The target was a plasmid stabilisation system family protein from the Rhizobium/Agrobacterium group: MRVIISRSAAAYLRNEVRYLKSRSPAAAIRFTEAVAEARRNLEIFPDIGQENNDLPVAGCKTWVFGDYLMDYMRKVDVIEIVAVRHGRMRPLVPDQEPDRDFE

The starting design was a helical minibinder of 69 residues: MTELEKAIKKILSIAKKYIEEGKEDTPEGLAWMQRFLYFYNKAIEIFGEPLPLSEEEKETVEEIKRLMQ

The two are predicted to dock like this:
Amino acid sequence: MRVIISRSAAAYLRNEVRYLKSRSPAAAIRFTEAVAEARRNLEIFPDIGQENNDLPVAGCKTWVFGDYLMDYMRKVDVIEIVAVRHGRMRPLVPDQEPDRDFE
Amino acid sequence: MTELEKAIKKILSIAKKYIEEGKEDTPEGLAWMQRFLYFYNKAIEIFGEPLPLSEEEKETVEEIKRLMQ
């Protein structure tokens, strides 16, 4: 199953990489690798996600990868990633950048 | 108005609420803006023209585009 990232989701991913890189280059690398792994999981298991009941549009599913969620639509021969967001508990929010012990 | 157009306007109003409350940079706000842009552009592909929007709605769309660059 082919996976395509929407323009808006790609913009989010780019902004998130820039944000993480400014705080911890290692965290940016790990995020990029997690996204690539999530894409591979969707390529192999296109129905793995849960139905997204928050949208007034049928057929959107949500997949959790690491501390992030991605919304996706399954079409005939392609999956389109609609949105990416951080989960409810963001590891960076409480007090500071991701610490340097990731290195 | 098609069901897709109704859904898009509902998503826009949700994203607008996050912006008005200063929550546009939260995970939920960012997700709603991404969802809006995805379906908004899909509707342009389907209908060949932008969704008919009020001036207030158009202002919100431009703000979302700016925020999501």
């Amino acid at each position: 199953m082919r996976v395509i990232i929407s323009r808006s989701a790609a913009a989010y991913l780019r902004n998130e990489v820039r944000y993480l890189k400014s705080r911890s280059p290692a965290a940016a690398i790990r995020f990029t690798e997690a996204v690539a792994e999530a894409r591979r999981n969707l390529e192999i298991f296109p129905d793995i996600g849960q139905e997204n009941n928050d949208l007034p549009v049928a057929g959107c599913k949500t997949w959790v990868f690491g501390d992030y969620l991605m919304d996706y639509m399954r079409k005939v021969d392609v999956i389109e990633i609609v949105a990416v967001r951080h989960g409810r508990m963001r590891p960076l929010v409480p007090d500071q950048e991701p610490d340097r012990d990731f290195e | 108005m098609t069901e897709l157009e109704k859904a898009i306007k509902k998503i826009l109003s949700i994203a607008k609420k996050y912006i008005e409350e200063g929550k546009e940079d939260t995970p939920e706000g960012l997700a709603w803006m991404q969802r809006f842009l995805y379906f908004y552009n899909k509707a342009i592909e389907i209908f060949g023209e932008p969704l008919p929007l009020s001036e207030e709605e158009k202002e919100t769309v431009e703000e979302i585009k700016r925020l999501m660059q």

The site on the target combined a helix bearing Arg7, Ser8 and Tyr12, strands bearing Asp71, Met73, Glu80 and Val82 to His86, and a nonpolar loop segment of Leu55, Pro56 and Val57. All structures and effects described here were computed, not measured by experiment. Each trial altered the running best, initially the starting design, and was judged against it.

In the first trial, W32H with Y38F was predicted to be unfavorable for binding. Both mutations changed aromatic residues in the binder's second helix. Neither the starting design nor the variant could be placed reliably on the target, so no contact explained the loss.

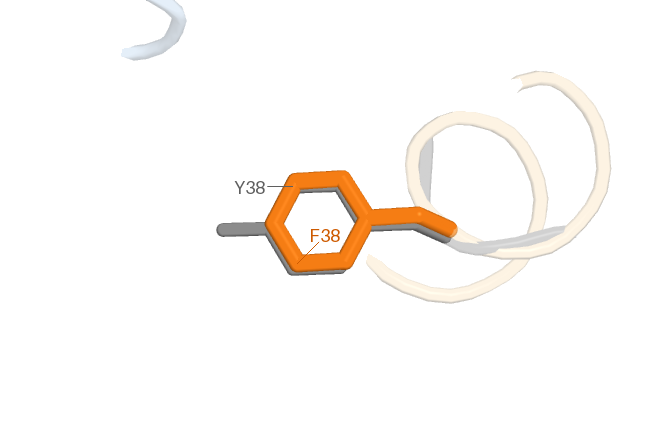
Y38F, with the old binder laid onto the new pose and no target residue close enough to draw; close-ups show old side chains in gray, new ones in orange and target residues in blue. In every panel, a dashed line is a polar contact in that particular model; the text follows the consensus of the predictions, so the two can differ.

Carrying A31E, the design was expected to bind more weakly than the running best. A small side chain in the second helix became larger and acidic, but with both poses uncertain the cause remained open.

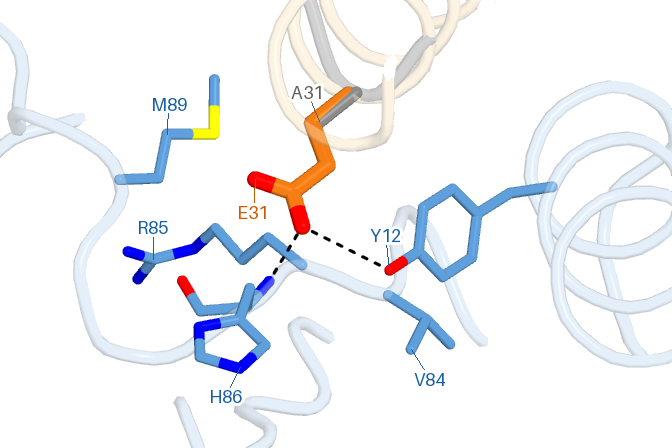
A31E, with the old binder laid onto the new pose, near target Tyr12, Val84, Arg85 and His86.

When M68L was made in the third helix, predicted binding went down. The exchange kept the position hydrophobic, and again there was no dependable interface from which to read a reason.

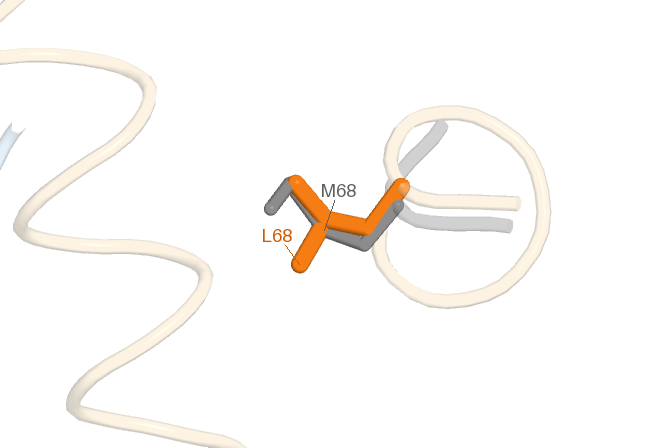
M68L, with the old binder laid onto the new pose and no target residue within drawing range.

F39Y was computed to be unfavorable. It added a hydroxyl to a ring in the second helix, and the binder still lacked a well-defined position on the target. The starting design was retained.

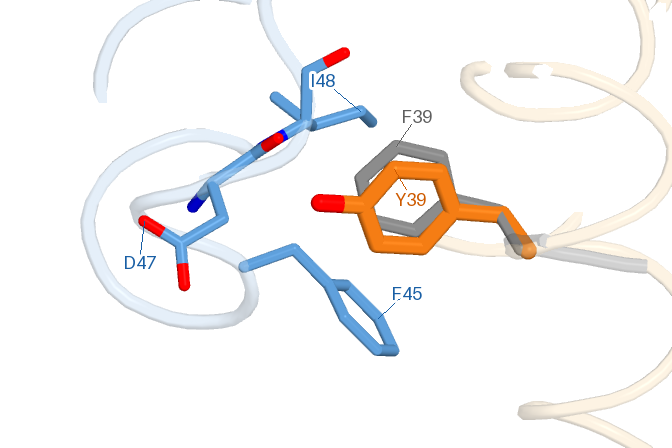
F39Y, with the old binder laid onto the new pose, near target Phe45, Asp47 and Ile48.

With A7G and D25N, the design was predicted to bind more strongly, and it became the running best. A credible pose now emerged, in which Gly7 in the first helix grazed target Pro56 and Val57, while Asn25, in a loop, made no lasting contact. Removing a methyl group may have left room for the target loop, but the two mutations were not tested separately.

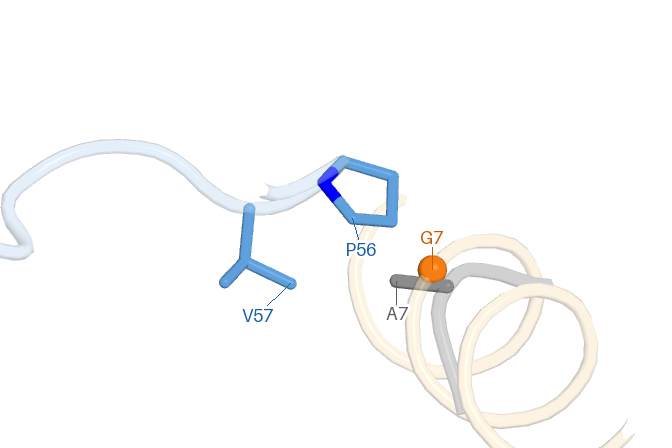
A7G beside target Pro56 and Val57.

When Q34H was introduced, predicted binding fell sharply. Gln34, in the second helix, had rested against target Ser8, Tyr12 and Ala83, hydrogen bonding to the backbone of Val84 and, through its own backbone, to Ser8. With histidine the pose became uncertain. A rigid imidazole probably could not put its polar atoms where the flexible glutamine had held its amide.

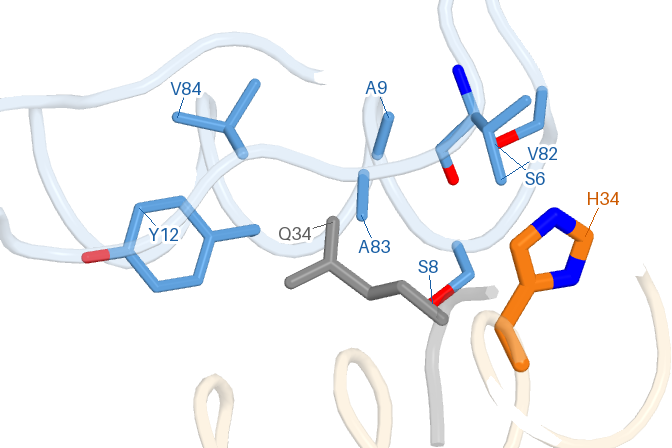
Q34H among target Ser8, Tyr12, Ala83 and Val84.

N41E was predicted to be strongly favorable and was carried forward. Asn41, in the second helix, had made no persistent contact, and Glu41 only brushed target Arg7. Attraction between the new carboxylate and the arginine may have helped, since opposite charges interact at a distance, but so light a contact did not explain the size of the gain.

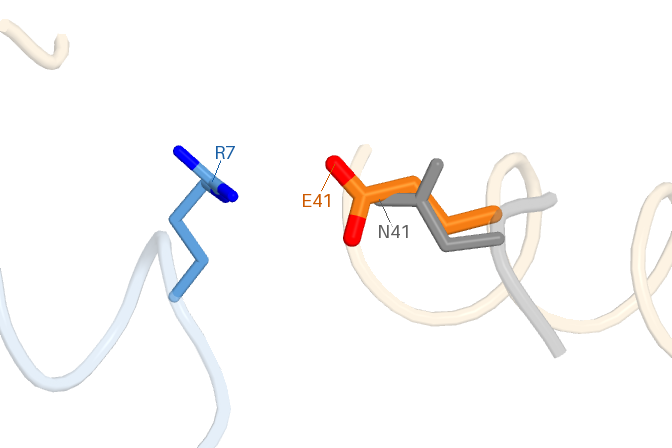
N41E beside target Arg7.

Carrying G7A and T26E, the design was modelled as a far weaker binder than the running best and lost its defined pose. Gly7 had lain lightly against target Pro56 and Val57, whereas Thr26, in a binder loop, had no regular partner. The result fitted the idea that a methyl group at position 7 crowded the target loop, although the new charge at position 26 could also have been responsible.

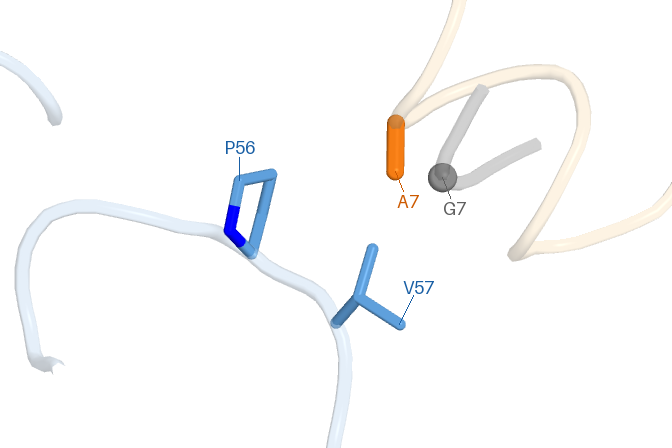
G7A beside target Pro56 and Val57.

When K10L and F39V were made together, computed binding dropped steeply. Lys10, in the first helix, had leaned on target Pro56, and Phe39 on target Val57 and Met73. The variant could not be positioned with confidence. Valine may have been too short to reach both of the ring's partners, but its effect could not be separated from the loss of the lysine.

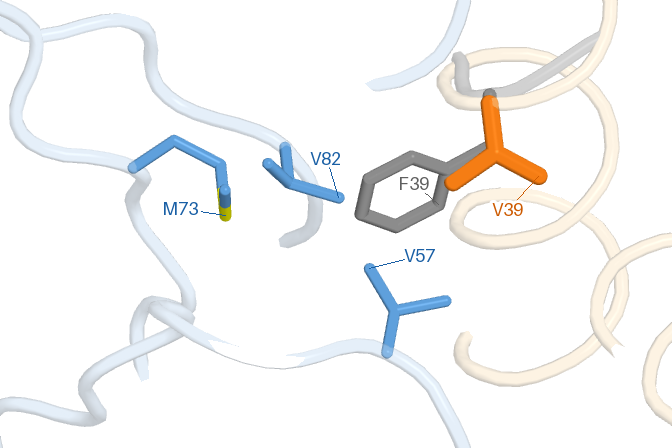
F39V, with the variant laid onto the earlier pose, near target Val57, Met73 and Val82.

F39L alone was predicted to be strongly unfavorable, and it too left the pose unresolved. Leucine preserved the nonpolar character, so hydrophobicity by itself appeared insufficient. The length and flat face of the phenyl ring probably let it span target Val57 in the loop and Met73 in the strand.

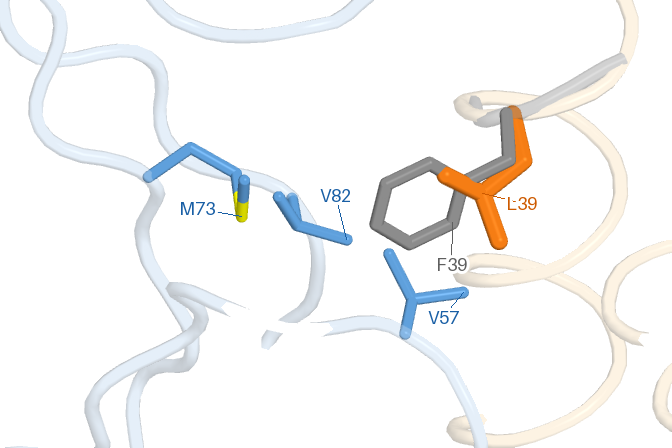
F39L, with the variant laid onto the earlier pose, near target Val57, Met73 and Val82.

With Y38K, the design was expected to bind far more weakly than the running best. Tyr38 had lain against target Ser6, Met73, Glu80 and Val82 and formed a hydrogen bond with Glu80. Lysine could in principle have paired with that glutamate, yet no reliable pose remained. A positive charge was apparently no substitute for a broad ring tipped with a hydroxyl.

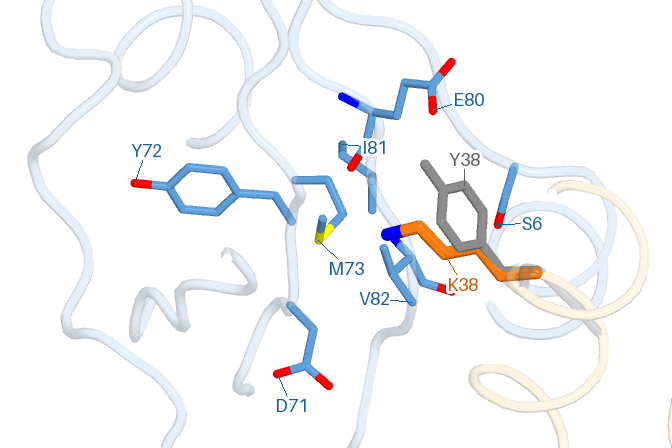
Y38K, with the variant laid onto the earlier pose, near target Ser6, Met73, Glu80 and Val82.

When R35Y was made in the second helix, predicted binding went up, and the mutation was kept. Arg35 had contacted target Leu55 and Val82 and formed a salt bridge with Asp71, but it also sat near the like charge of target Arg85. Tyr35 kept the nonpolar contacts, added packing against Asp71 and Ala83, and hydrogen bonded to both Asp71 and Arg85. Binder Trp32 also gained contact with target Pro56. A neutral hydroxyl, able to donate and accept hydrogen bonds, probably suited these opposite charges better than a cation that attracted one and repelled the other.

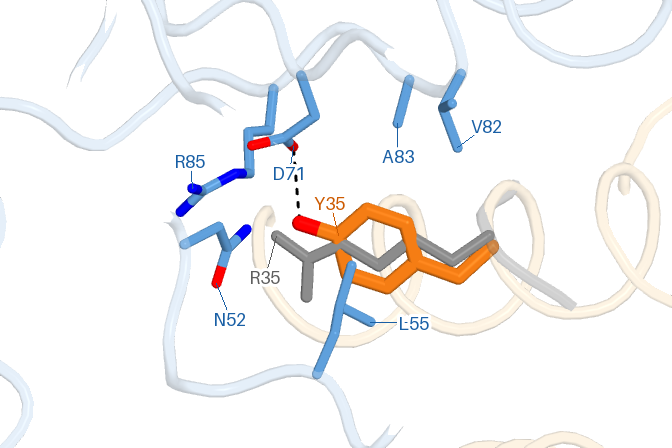
R35Y among target Leu55, Asp71, Val82, Ala83 and Arg85.

Q34M was computed to be unfavorable. Methionine, similar in size to glutamine, preserved the packing against target Ser8, Tyr12 and Ala83, but the hydrogen bonds to Ser8 and the Val84 backbone disappeared. This suggested that the polar interactions contributed something that filling the space could not.

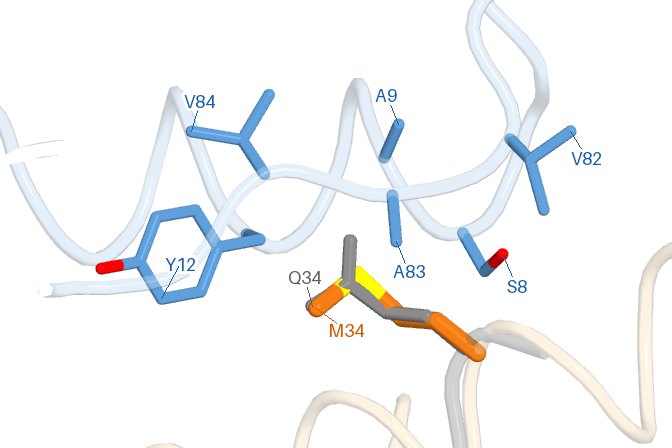
Q34M among target Ser8, Tyr12, Ala83 and Val84.

Carrying Q34Y, the design was predicted to be a much weaker binder than the running best. Tyrosine lay along the target helix at Ser8, Ala11 and Tyr12 and hydrogen bonded to Asn15, giving up the glutamine's hydrogen bonds and its contact with Ala83. Binder Trp32 also parted from target Pro56, and binder Leu37 from target Ser8. The bulky ring seemed to have disturbed the fit well beyond its own position.

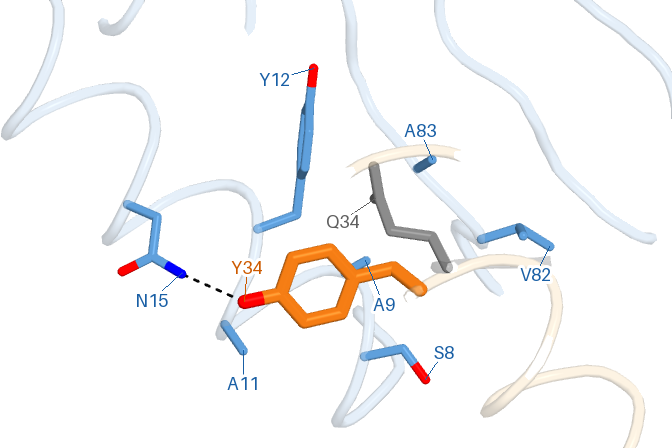
Q34Y among target Ser8, Ala11, Tyr12, Asn15 and Ala83.

When W32Y was introduced, predicted binding stayed about level, and the tryptophan was retained. Trp32 had packed against target Leu55 and Pro56, whereas Tyr32 only skimmed Asp54 and Leu55. The fuller contact of the indole therefore seemed to add little over the smaller ring.

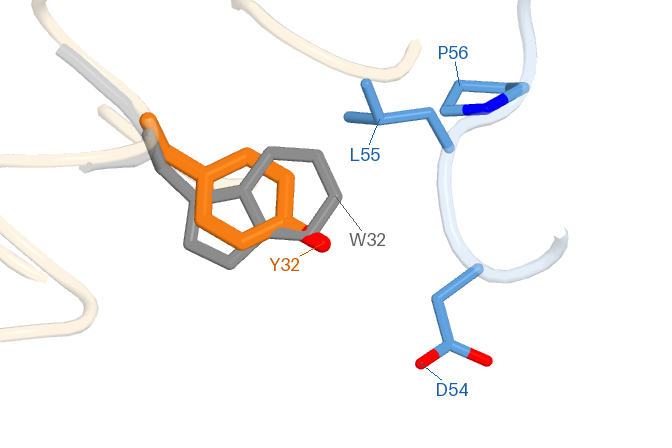
W32Y beside target Asp54, Leu55 and Pro56.

E28P had essentially no computed effect on binding and was not adopted. Glu28 had made only glancing contact with target Arg90, and Pro28 had no steady partner. The position lay near the start of the second helix, where proline is generally easier to accommodate than in the middle.

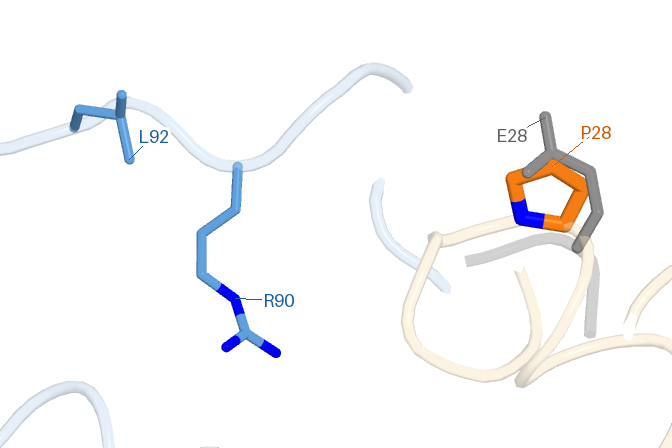
E28P near target Arg90 and Leu92.

With Y38T, the design was modelled as a far weaker binder than the running best, and its placement became unreliable. Threonine offered a hydroxyl, but was probably too short to reach target Glu80 or to cover Ser6, Met73 and Val82 as tyrosine had. Like the lysine trial, this pointed to a need for the ring.

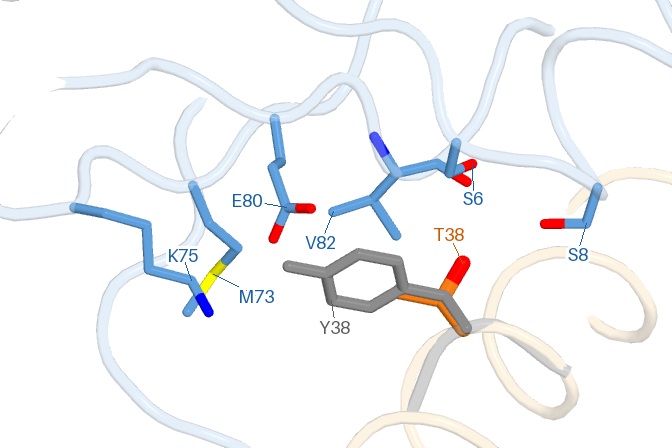
Y38T, with the variant laid onto the earlier pose, near target Ser6, Met73, Glu80 and Val82.

The best design overall carried A7G, D25N, R35Y and N41E. It had a confidently modelled interface and was predicted to bind far better than the starting design.

Its sequence was: MTELEKGIKKILSIAKKYIEEGKENTPEGLAWMQYFLYFYEKAIEIFGEPLPLSEEEKETVEEIKRLMQ

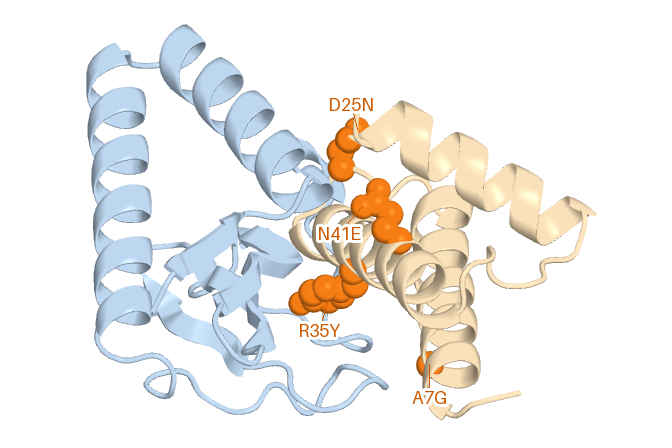
The final complex, with the target in pale blue, the binder in pale orange and the side chains that differ from the start as orange spheres.

For this target, the predictions favored an interface carried by the binder's second helix. Position 34 called for glutamine, whose amide could reach the backbone of target Val84. Position 35 was better served by tyrosine than by arginine between target Asp71 and Arg85. Position 38 called for tyrosine, covering target Met73 and Val82 while bonding to Glu80, and position 39 for phenylalanine against target Val57 and Met73. At the edge, glutamate was strongly favored at position 41, near target Arg7, and binder Lys42 formed a salt bridge with target Glu80 that no trial probed. The first helix met the target's Pro56 and Val57 through Leu4, Lys10 and Ile11, and glycine appeared preferable at position 7, although it was never tested alone.

The predictions argued against smaller, nonaromatic side chains at positions 38 and 39, against trading the amide at position 34 for a ring or a nonpolar chain, and against a positive charge beside target Arg85. They were more permissive at positions 28 and 32, which accepted proline and tyrosine respectively with little change.